The target is an ArpU family transcriptional regulator.

Target sequence: MVKTASKVNDFLHNDLKEYLANAGMHKADLSSPQLTPDAVSHSNSNSAEDNIMKIFDYENKCWAVGCAINNCNKINRQILKSSVIKDISDAEQIMNIGYSDRTFYRKKQEALCEFANRIQYWAFKFNTNIEELRVYQSEENCV

Starting binder: DEDEEDEERIEALADRLFNGDLDAEELLEIAKQLTALVKKKKFKDKRLISLAKYARRRAYQADLEEAEEADQ

Folding the sequences together gives this model.
């Protein structure tokens, strides 16, 4: 639970930035996608083809992440969007909502865990691969 | 032959994409099939790549709208 939430938080603040950069996308695209493609790549060599394949796959990863966030329950989705897309600090979210610190961090942990539960489905739907974010060891040890 | 069959599939998928009234799941299925064709053509058909990218963006937008409507 705590390890899963920590792993998801690191992923959303580091790996997602990498995906966006390699895809030529901005996280604002996850709220308002552009329906016209940025540009058709000019083909010139095998490295151009490899570049197109790389961009193509990183775009899929970005859409999968966005869909995983968007399909979380309403409260969890709002926390994830505020933290990841809007870059609103935890302190600012706490102040705006009126939660106690303890309540906010409990709800944020729930949101991060829900994302971990949903991301593999969306990676599959977009024909891409994203690492498993759920940490199973504590759950398996209890059985 | 196989190339002609693929071109017919691409045209059928494009027709559905531009002329259909599709939900997110249908758009994702079209995007999946176009992506498979992009890979089969070894990323050399620029128009097909653009079409696949467009279908994915349409699917993403439809899913976002459906999720927001479900909050109603």
């Amino acid at each position: 639970m705590v390890k899963t939430a920590s792993k998801v938080n690191d992923f959303l603040h580091n790996d997602l930035k990498e995906y966006l950069a390699n895809a030529g996308m901005h996280k604002a695209d996850l709220s308002s996608p552009q329906l016209t493609p940025d540009a058709v790549s000019h083909s010139n060599s095998n490295s151009a083809e490899d570049n197109i394949m790389k961009i193509f796959d990183y775009e899929n990863k970005c859409w999968a992440v966005g869909c995983a966030i968007n399909n979380c329950n309403k409260i969890n989705r709002q926390i994830l969007k505020s933290s990841v897309i809007k870059d609103i600090s935890d302190a600012e979210q706490i102040m705006n909502i009126g939660y106690s610190d303890r309540t906010f961090y409990r709800k944020k942990q729930e949101a991060l865990c829900e994302f971990a539960n949903r991301i593999q489905y969306w990676a599959f739907k977009f024909n891409t691969n994203i690492e498993e974010l759920r940490v199973y060891q504590s759950e398996e040890n209890c059985v | 032959d196989e190339d002609e069959e693929d071109e017919e599939r691409i045209e059928a998928l494009a027709d559905r994409l531009f002329n259909g009234d599709l939900d997110a799941e249908e758009l994702l299925e079209i995007a999946k099939q176009l992506t498979a064709l992009v890979k089969k053509k070894k990323f050399k058909d620029k128009r097909l790549i653009s079409l696949a990218k467009y279908a994915r963006r349409r699917a993403y937008q439809a899913d976002l709208e459906e999720a927001e409507e479900a909050d109603q």

All structures and effects on binding described here are computed by a model, not measured.

## Mutant 1: K44H

The binder's Lys44, in a loop, only grazes the target's Glu49. What does K44H do?

Result: The edit is predicted to be tolerated, with little change, and the starting design remains the template. His44 makes no lasting contact, suggesting that this position contributes little.

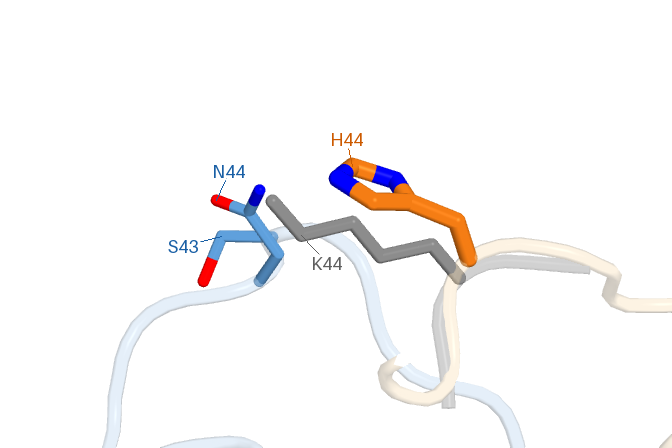
K44H near the target's Ser43 and Asn44, with the old binder laid onto the new pose (old side chain gray, new orange, target residues blue). Throughout, dashed lines are the polar contacts of just the one model drawn; only those that persist from model to model count as bonds in the text.

## Mutant 2: Y60M

Tyr60, in the binder's third helix, packs against the target's Leu30, Pro33, Trp63, Gly66 and Cys67, and hydrogen-bonds to Asn70 and the Leu30 backbone. Can Y60M fill that role?

Result: Computed binding goes down sharply. Met60 touches only the target's Met25, Pro33 and Trp63 and makes neither hydrogen bond. The site probably favors a broad ring with a polar tip.

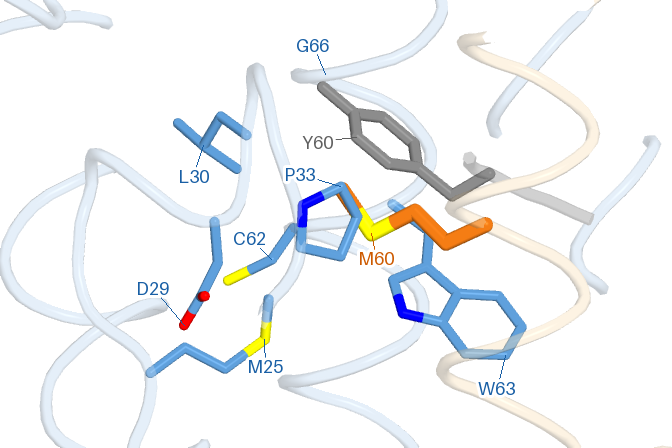
Y60M with the target's Met25, Leu30, Pro33 and Trp63.

## Mutant 3: R57H and E68K

In the same binder helix, Arg57 rests on the target's Trp63 and Glu68 brushes its Lys81. How do R57H and E68K fare together?

Result: The pair is predicted to be very damaging. His57 still meets Trp63, and Lys68 skims the target's Ser31. Elsewhere some contacts form, but the binder's Val38 and Ile49 leave the target's Phe56. The loss cannot be pinned on either edit.

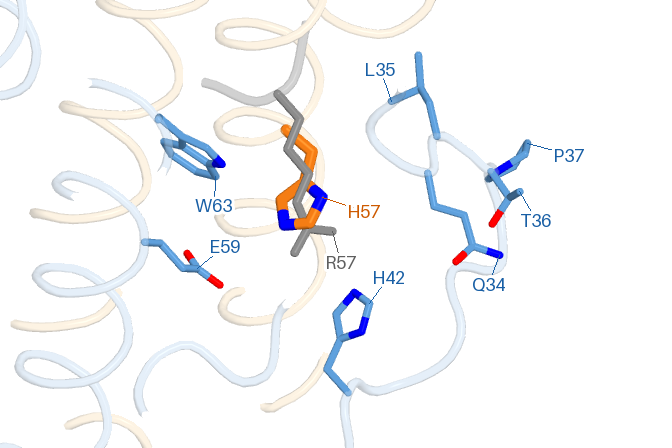
R57H with the target's Gln34, Leu35, Glu59 and Trp63.

## Mutant 4: R57K

What if the binder's Arg57, lying against the target's Trp63, keeps its positive charge through R57K?

Result: Computed binding goes up, and this mutant becomes the template. Lys57 stays on Trp63 and adds a hydrogen bond to the backbone of the target's Gln34. Its slimmer, flexible side chain may reach that loop more easily.

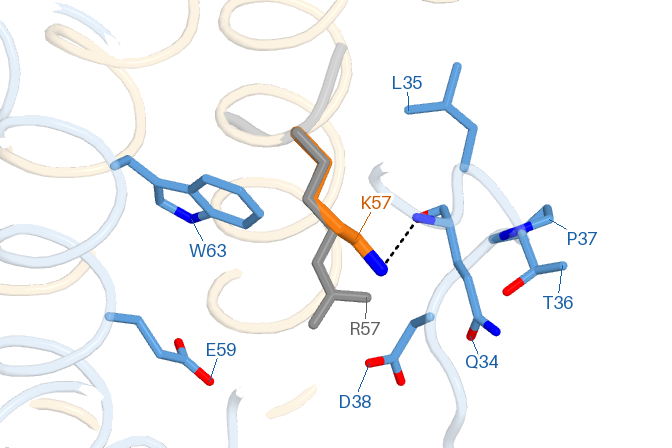
R57K with the target's Gln34, Thr36 and Trp63.

## Mutant 5: K53Y

Lys53, in the binder's third helix, packs against the target's Phe56 and Glu59 and forms a salt bridge with the latter. Does K53Y suit this spot?

Result: The edit is expected to hurt. Tyr53 touches both residues but cannot form the salt bridge, and the binder's Arg56 loses its hydrogen bond to the Phe56 backbone. New packing elsewhere apparently fails to compensate.

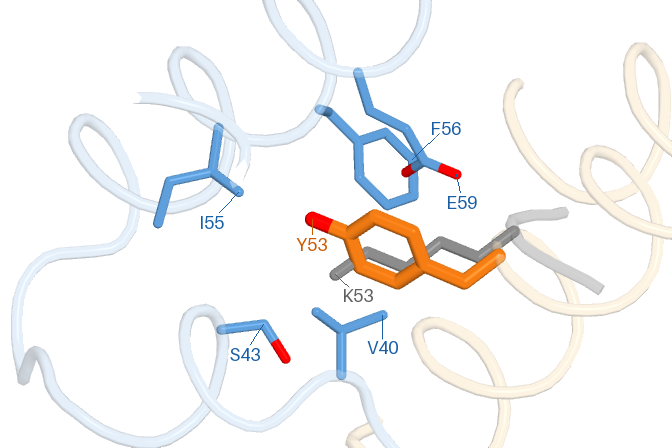
K53Y with the target's Phe56 and Glu59.

## Mutant 6: Y60M

The binder's Tyr60 still packs between the target's Leu30, Pro33 and Trp63, with hydrogen bonds to Asn70 and the Leu30 backbone. What does Y60M do on the template carrying Lys57?

Result: Again, computed binding drops steeply. This time methionine keeps all of tyrosine's packing partners, yet both hydrogen bonds disappear. Nonpolar contact alone seems insufficient here.

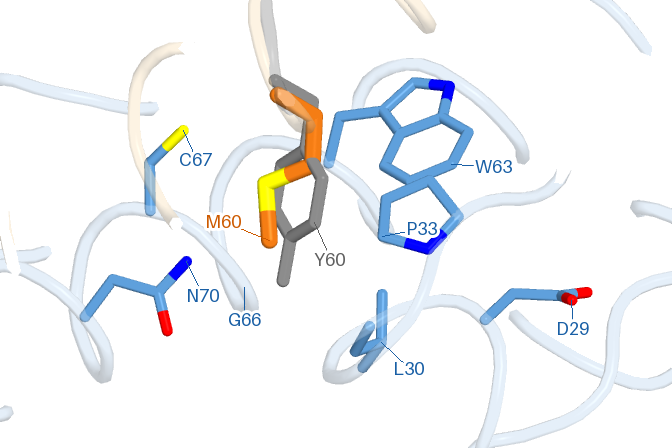
Y60M with the target's Leu30, Pro33, Trp63 and Asn70.

## Mutant 7: K32Q

Lys32, in the binder's second helix, lightly touches the target's Phe124 and Asn127. What follows from K32Q?

Result: The edit is predicted to be advantageous and joins the template. Gln32 packs against the target's Lys125 and hydrogen-bonds to its backbone. A neutral amide probably approaches that lysine more readily than another positive charge does.

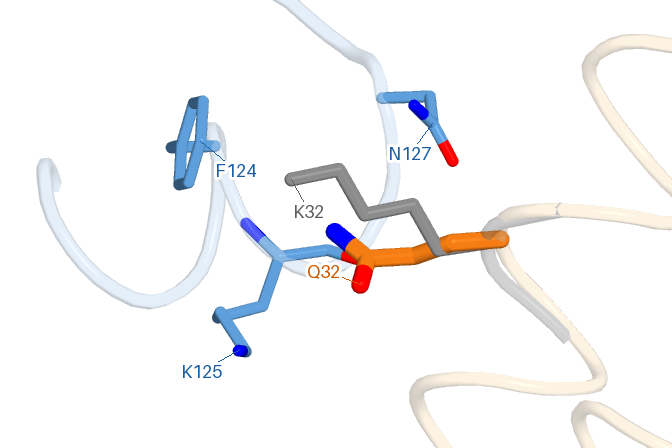
K32Q with the target's Phe124, Lys125 and Asn127.

## Mutant 8: R56E and A67L

In the binder's third helix, Arg56 packs on the target's Phe56, Asn60 and Trp63, forms a salt bridge with Glu59, and hydrogen-bonds to Asn60 and the Phe56 backbone. Ala67, further along, grazes the target's Asn70 and Arg77. What happens with R56E and A67L?

Result: They are expected to hurt badly, and the model cannot place the binder reliably. Repulsion between the new glutamate and the target's Glu59 is a plausible cause, though the bulkier Leu67 could contribute.

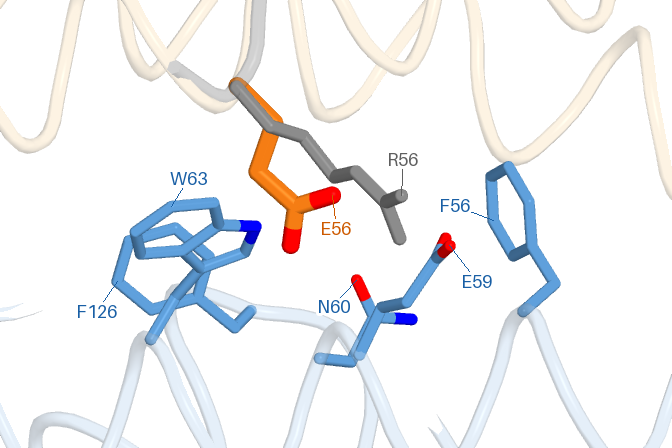
R56E laid onto the earlier design's pose, with the target's Phe56, Glu59, Asn60 and Trp63.

## Mutant 9: K42H

Lys42, in a binder loop, has no persistent contact with the target. Does K42H matter?

Result: Computed binding hardly moves, so the template stays. His42 also finds no partner, which probably explains the indifference.

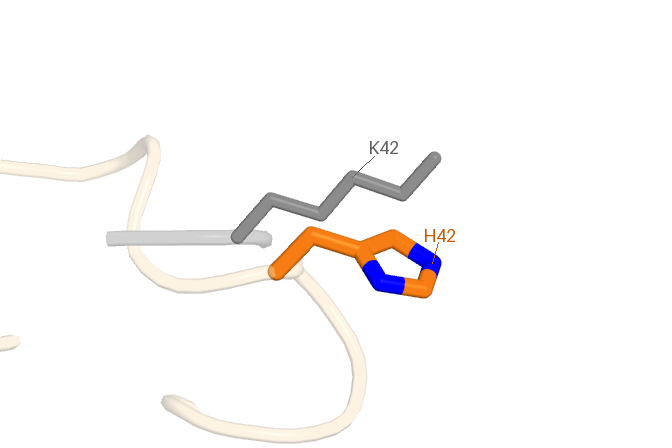
K42H, with no target residue near enough to draw.

## Mutant 10: F43M and R58E

The binder's Phe43 reaches from that loop to the target's Met53 and Phe56, while Arg58 in the third helix lies against the target's Leu35. Will the interface accept F43M and R58E?

Result: The combination is predicted to be highly damaging. Met43 touches the target's Ile52 and Met53 but not Phe56, and Glu58 only brushes Leu35. Contacts with the target's Lys125 and Asn127 also fall away. Reduced packing at either edited site could be responsible.

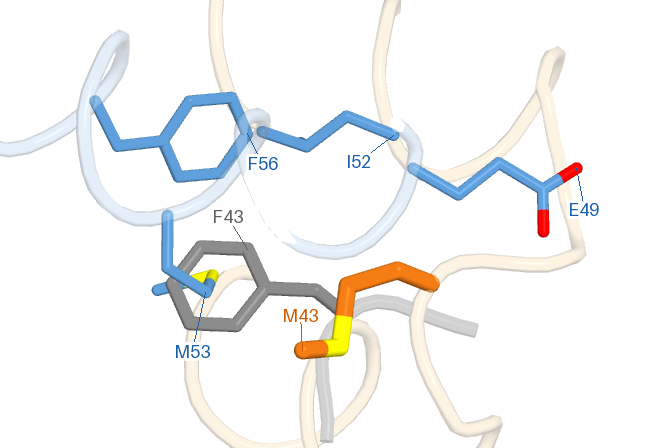
F43M with the target's Ile52, Met53 and Phe56.

## Mutant 11: K46L and Y54Q

In the binder's third helix, Lys46 lacks a stable partner and Tyr54 now just skims the target's Leu35. What do K46L and Y54Q change?

Result: Both together are predicted to be tolerated, without a clear gain, and neither is kept. Leu46 picks up the target's Val40, while Gln54 grazes Leu35 and Pro37. These contacts appear peripheral.

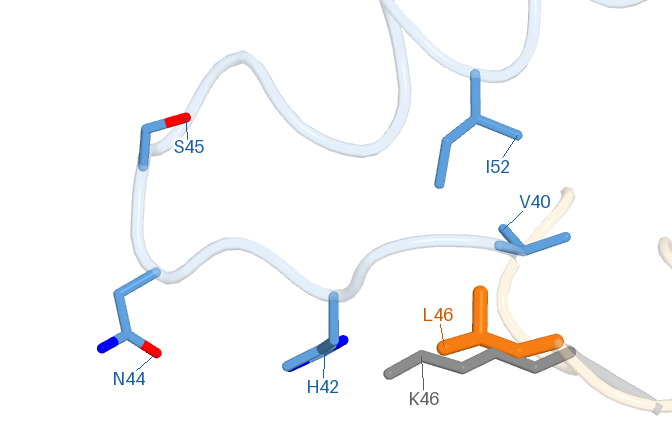
K46L with the target's Val40, His42 and Ile52.

## Mutant 12: L64I and D71S

Toward the binder's C-terminus, Leu64 packs on the target's Asn70, and Asp71 touches its Lys74 and forms a salt bridge with its Arg77. How does the design respond to L64I and D71S?

Result: Computed binding goes far down. Ile64 only skirts the target's Leu30 and Asn70, and Ser71 replaces the salt bridge with a hydrogen bond. Looser packing, the missing charge or both may be the cause.

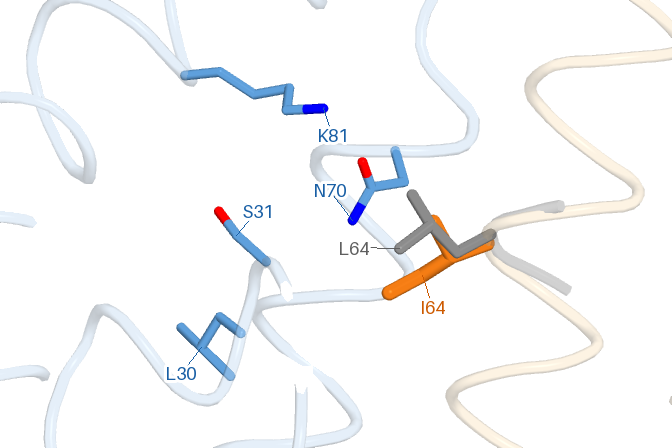
L64I with the target's Leu30, Ser31 and Asn70.

## Mutant 13: K44R

In the current template, the binder's loop residue Lys44 rests against the target's Glu49. Does K44R make a difference?

Result: Computed binding stays about level, and the template is unchanged. Arg44 makes only glancing contact with Glu49. As with histidine earlier, the choice here seems to matter little.

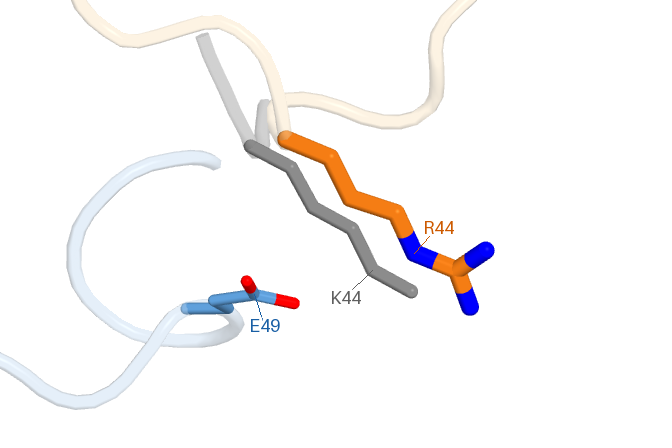
K44R with the target's Glu49.

## Mutant 14: L28F and D63Y

Leu28, in the binder's second helix, packs against the target's Trp122, Lys125 and Phe126. Asp63, in the third, touches the target's Cys67 and hydrogen-bonds to its Asn71. What comes of L28F and D63Y?

Result: The pair is expected to help and is carried into the template. Phe28 settles on Phe126, and Tyr63 packs against Cys67, Trp122 and Phe126. The binder's Glu25 gains a salt bridge with Lys125, while Gln32 stops packing there. Covering the aromatic patch probably outweighs the lost Asn71 bond, although neither edit is tested alone.

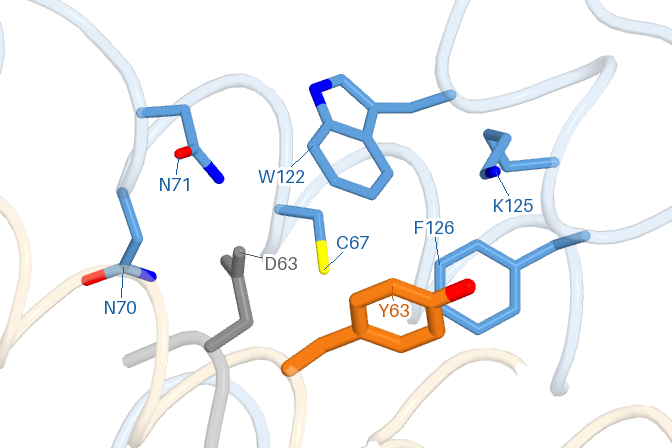
D63Y with the target's Cys67, Asn71, Trp122 and Phe126.

## Mutant 15: R56D and L64V

The binder's Arg56 retains its bonds to the target's Phe56, Glu59 and Asn60, and Leu64 now packs on the target's Ser31, Pro33 and Asn70. Can R56D and L64V stand in?

Result: These edits are predicted to be severely damaging, and no dependable bound structure emerges. An acid at position 56 again probably repels the target's Glu59, but the shorter valine may also lose packing.

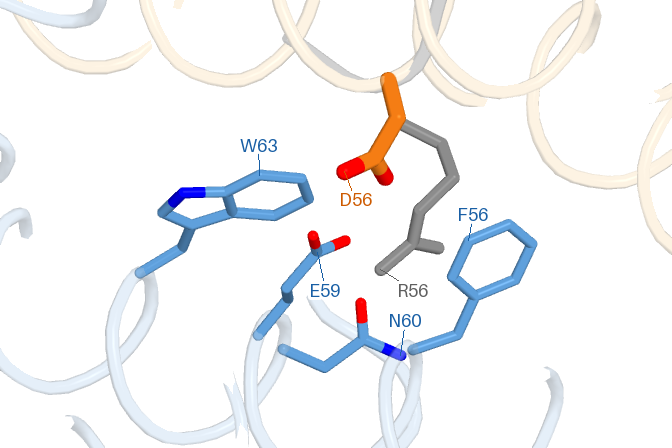
R56D laid onto the earlier design's pose, with the target's Phe56, Glu59, Asn60 and Trp63.

## Mutant 16: I49M

Ile49, early in the binder's third helix, leans on the target's Ile52. What is the effect of I49M?

Result: The swap is predicted to be tolerated but brings no clear benefit, so it is not kept. Met49 touches the same residue, suggesting that either nonpolar side chain serves.

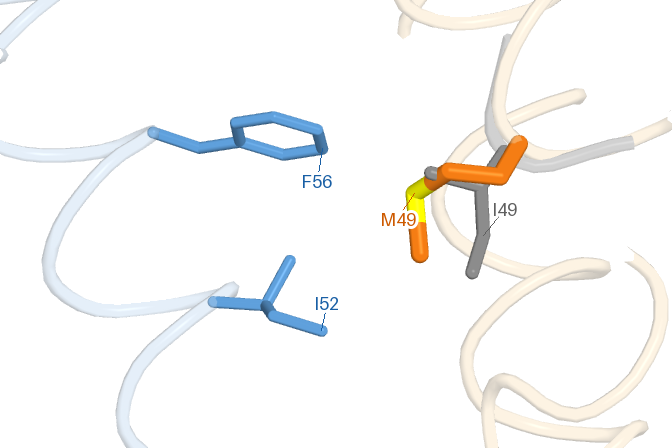
I49M with the target's Ile52 and Phe56.

## Mutant 17: Y60D and L64Y

The binder's Tyr60 hydrogen-bonds to the target's Leu30 backbone and packs on Leu30, Pro33, Trp63 and Cys67. One turn away, Leu64 contacts the target's Ser31, Pro33 and Asn70. What if Y60D and L64Y move the ring along the helix?

Result: Computed binding falls drastically, and the binder's placement becomes uncertain. Aspartate likely leaves a largely nonpolar site underfilled, consistent with the need for a ring suggested by Y60M. Tyr64 might also crowd its neighbors.

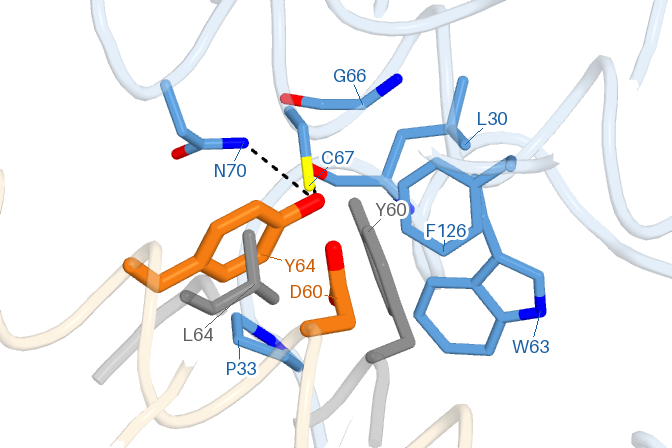
L64Y and Y60D with the target's Leu30, Pro33, Trp63 and Asn70.

## What the target wants

The best design carries L28F, K32Q, R57K and D63Y. Its interface is modelled with confidence, and its predicted binding is far better than the starting design's.

Final binder: DEDEEDEERIEALADRLFNGDLDAEELFEIAQQLTALVKKKKFKDKRLISLAKYARKRAYQAYLEEAEEADQ

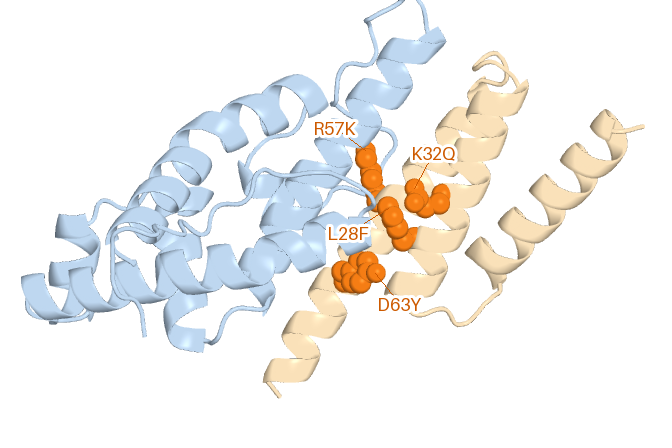
The whole final complex, with the target pale blue, the binder pale orange and side chains that differ from the start as orange spheres.

The predictions favor an interface carried mainly by the binder's third helix. The clearest preference is for Tyr60, which fills the site around the target's Pro33 and Trp63 and bonds to the Leu30 backbone. Arg56 appears to be another anchor, pairing with the target's Glu59 and Asn60, though it is only changed alongside other edits.

On the flanks, the binder's aromatic Phe28 and Tyr63 are favored together against the target's Trp122 and Phe126 patch. Lysine is preferred to tyrosine at binder position 53 and to arginine at 57, and neutral glutamine to lysine at 32, although Lys57 and Gln32 make no steady contact in the final model. Paired edits argue, less firmly, for keeping the binder's Phe43, Arg58, Leu64 and Asp71. Binder positions 42, 44, 46, 49 and 54 accept the replacements tried.

Above all, the predictions advise against removing the tyrosine at binder position 60 or placing an acid at 56, beside the target's Glu59.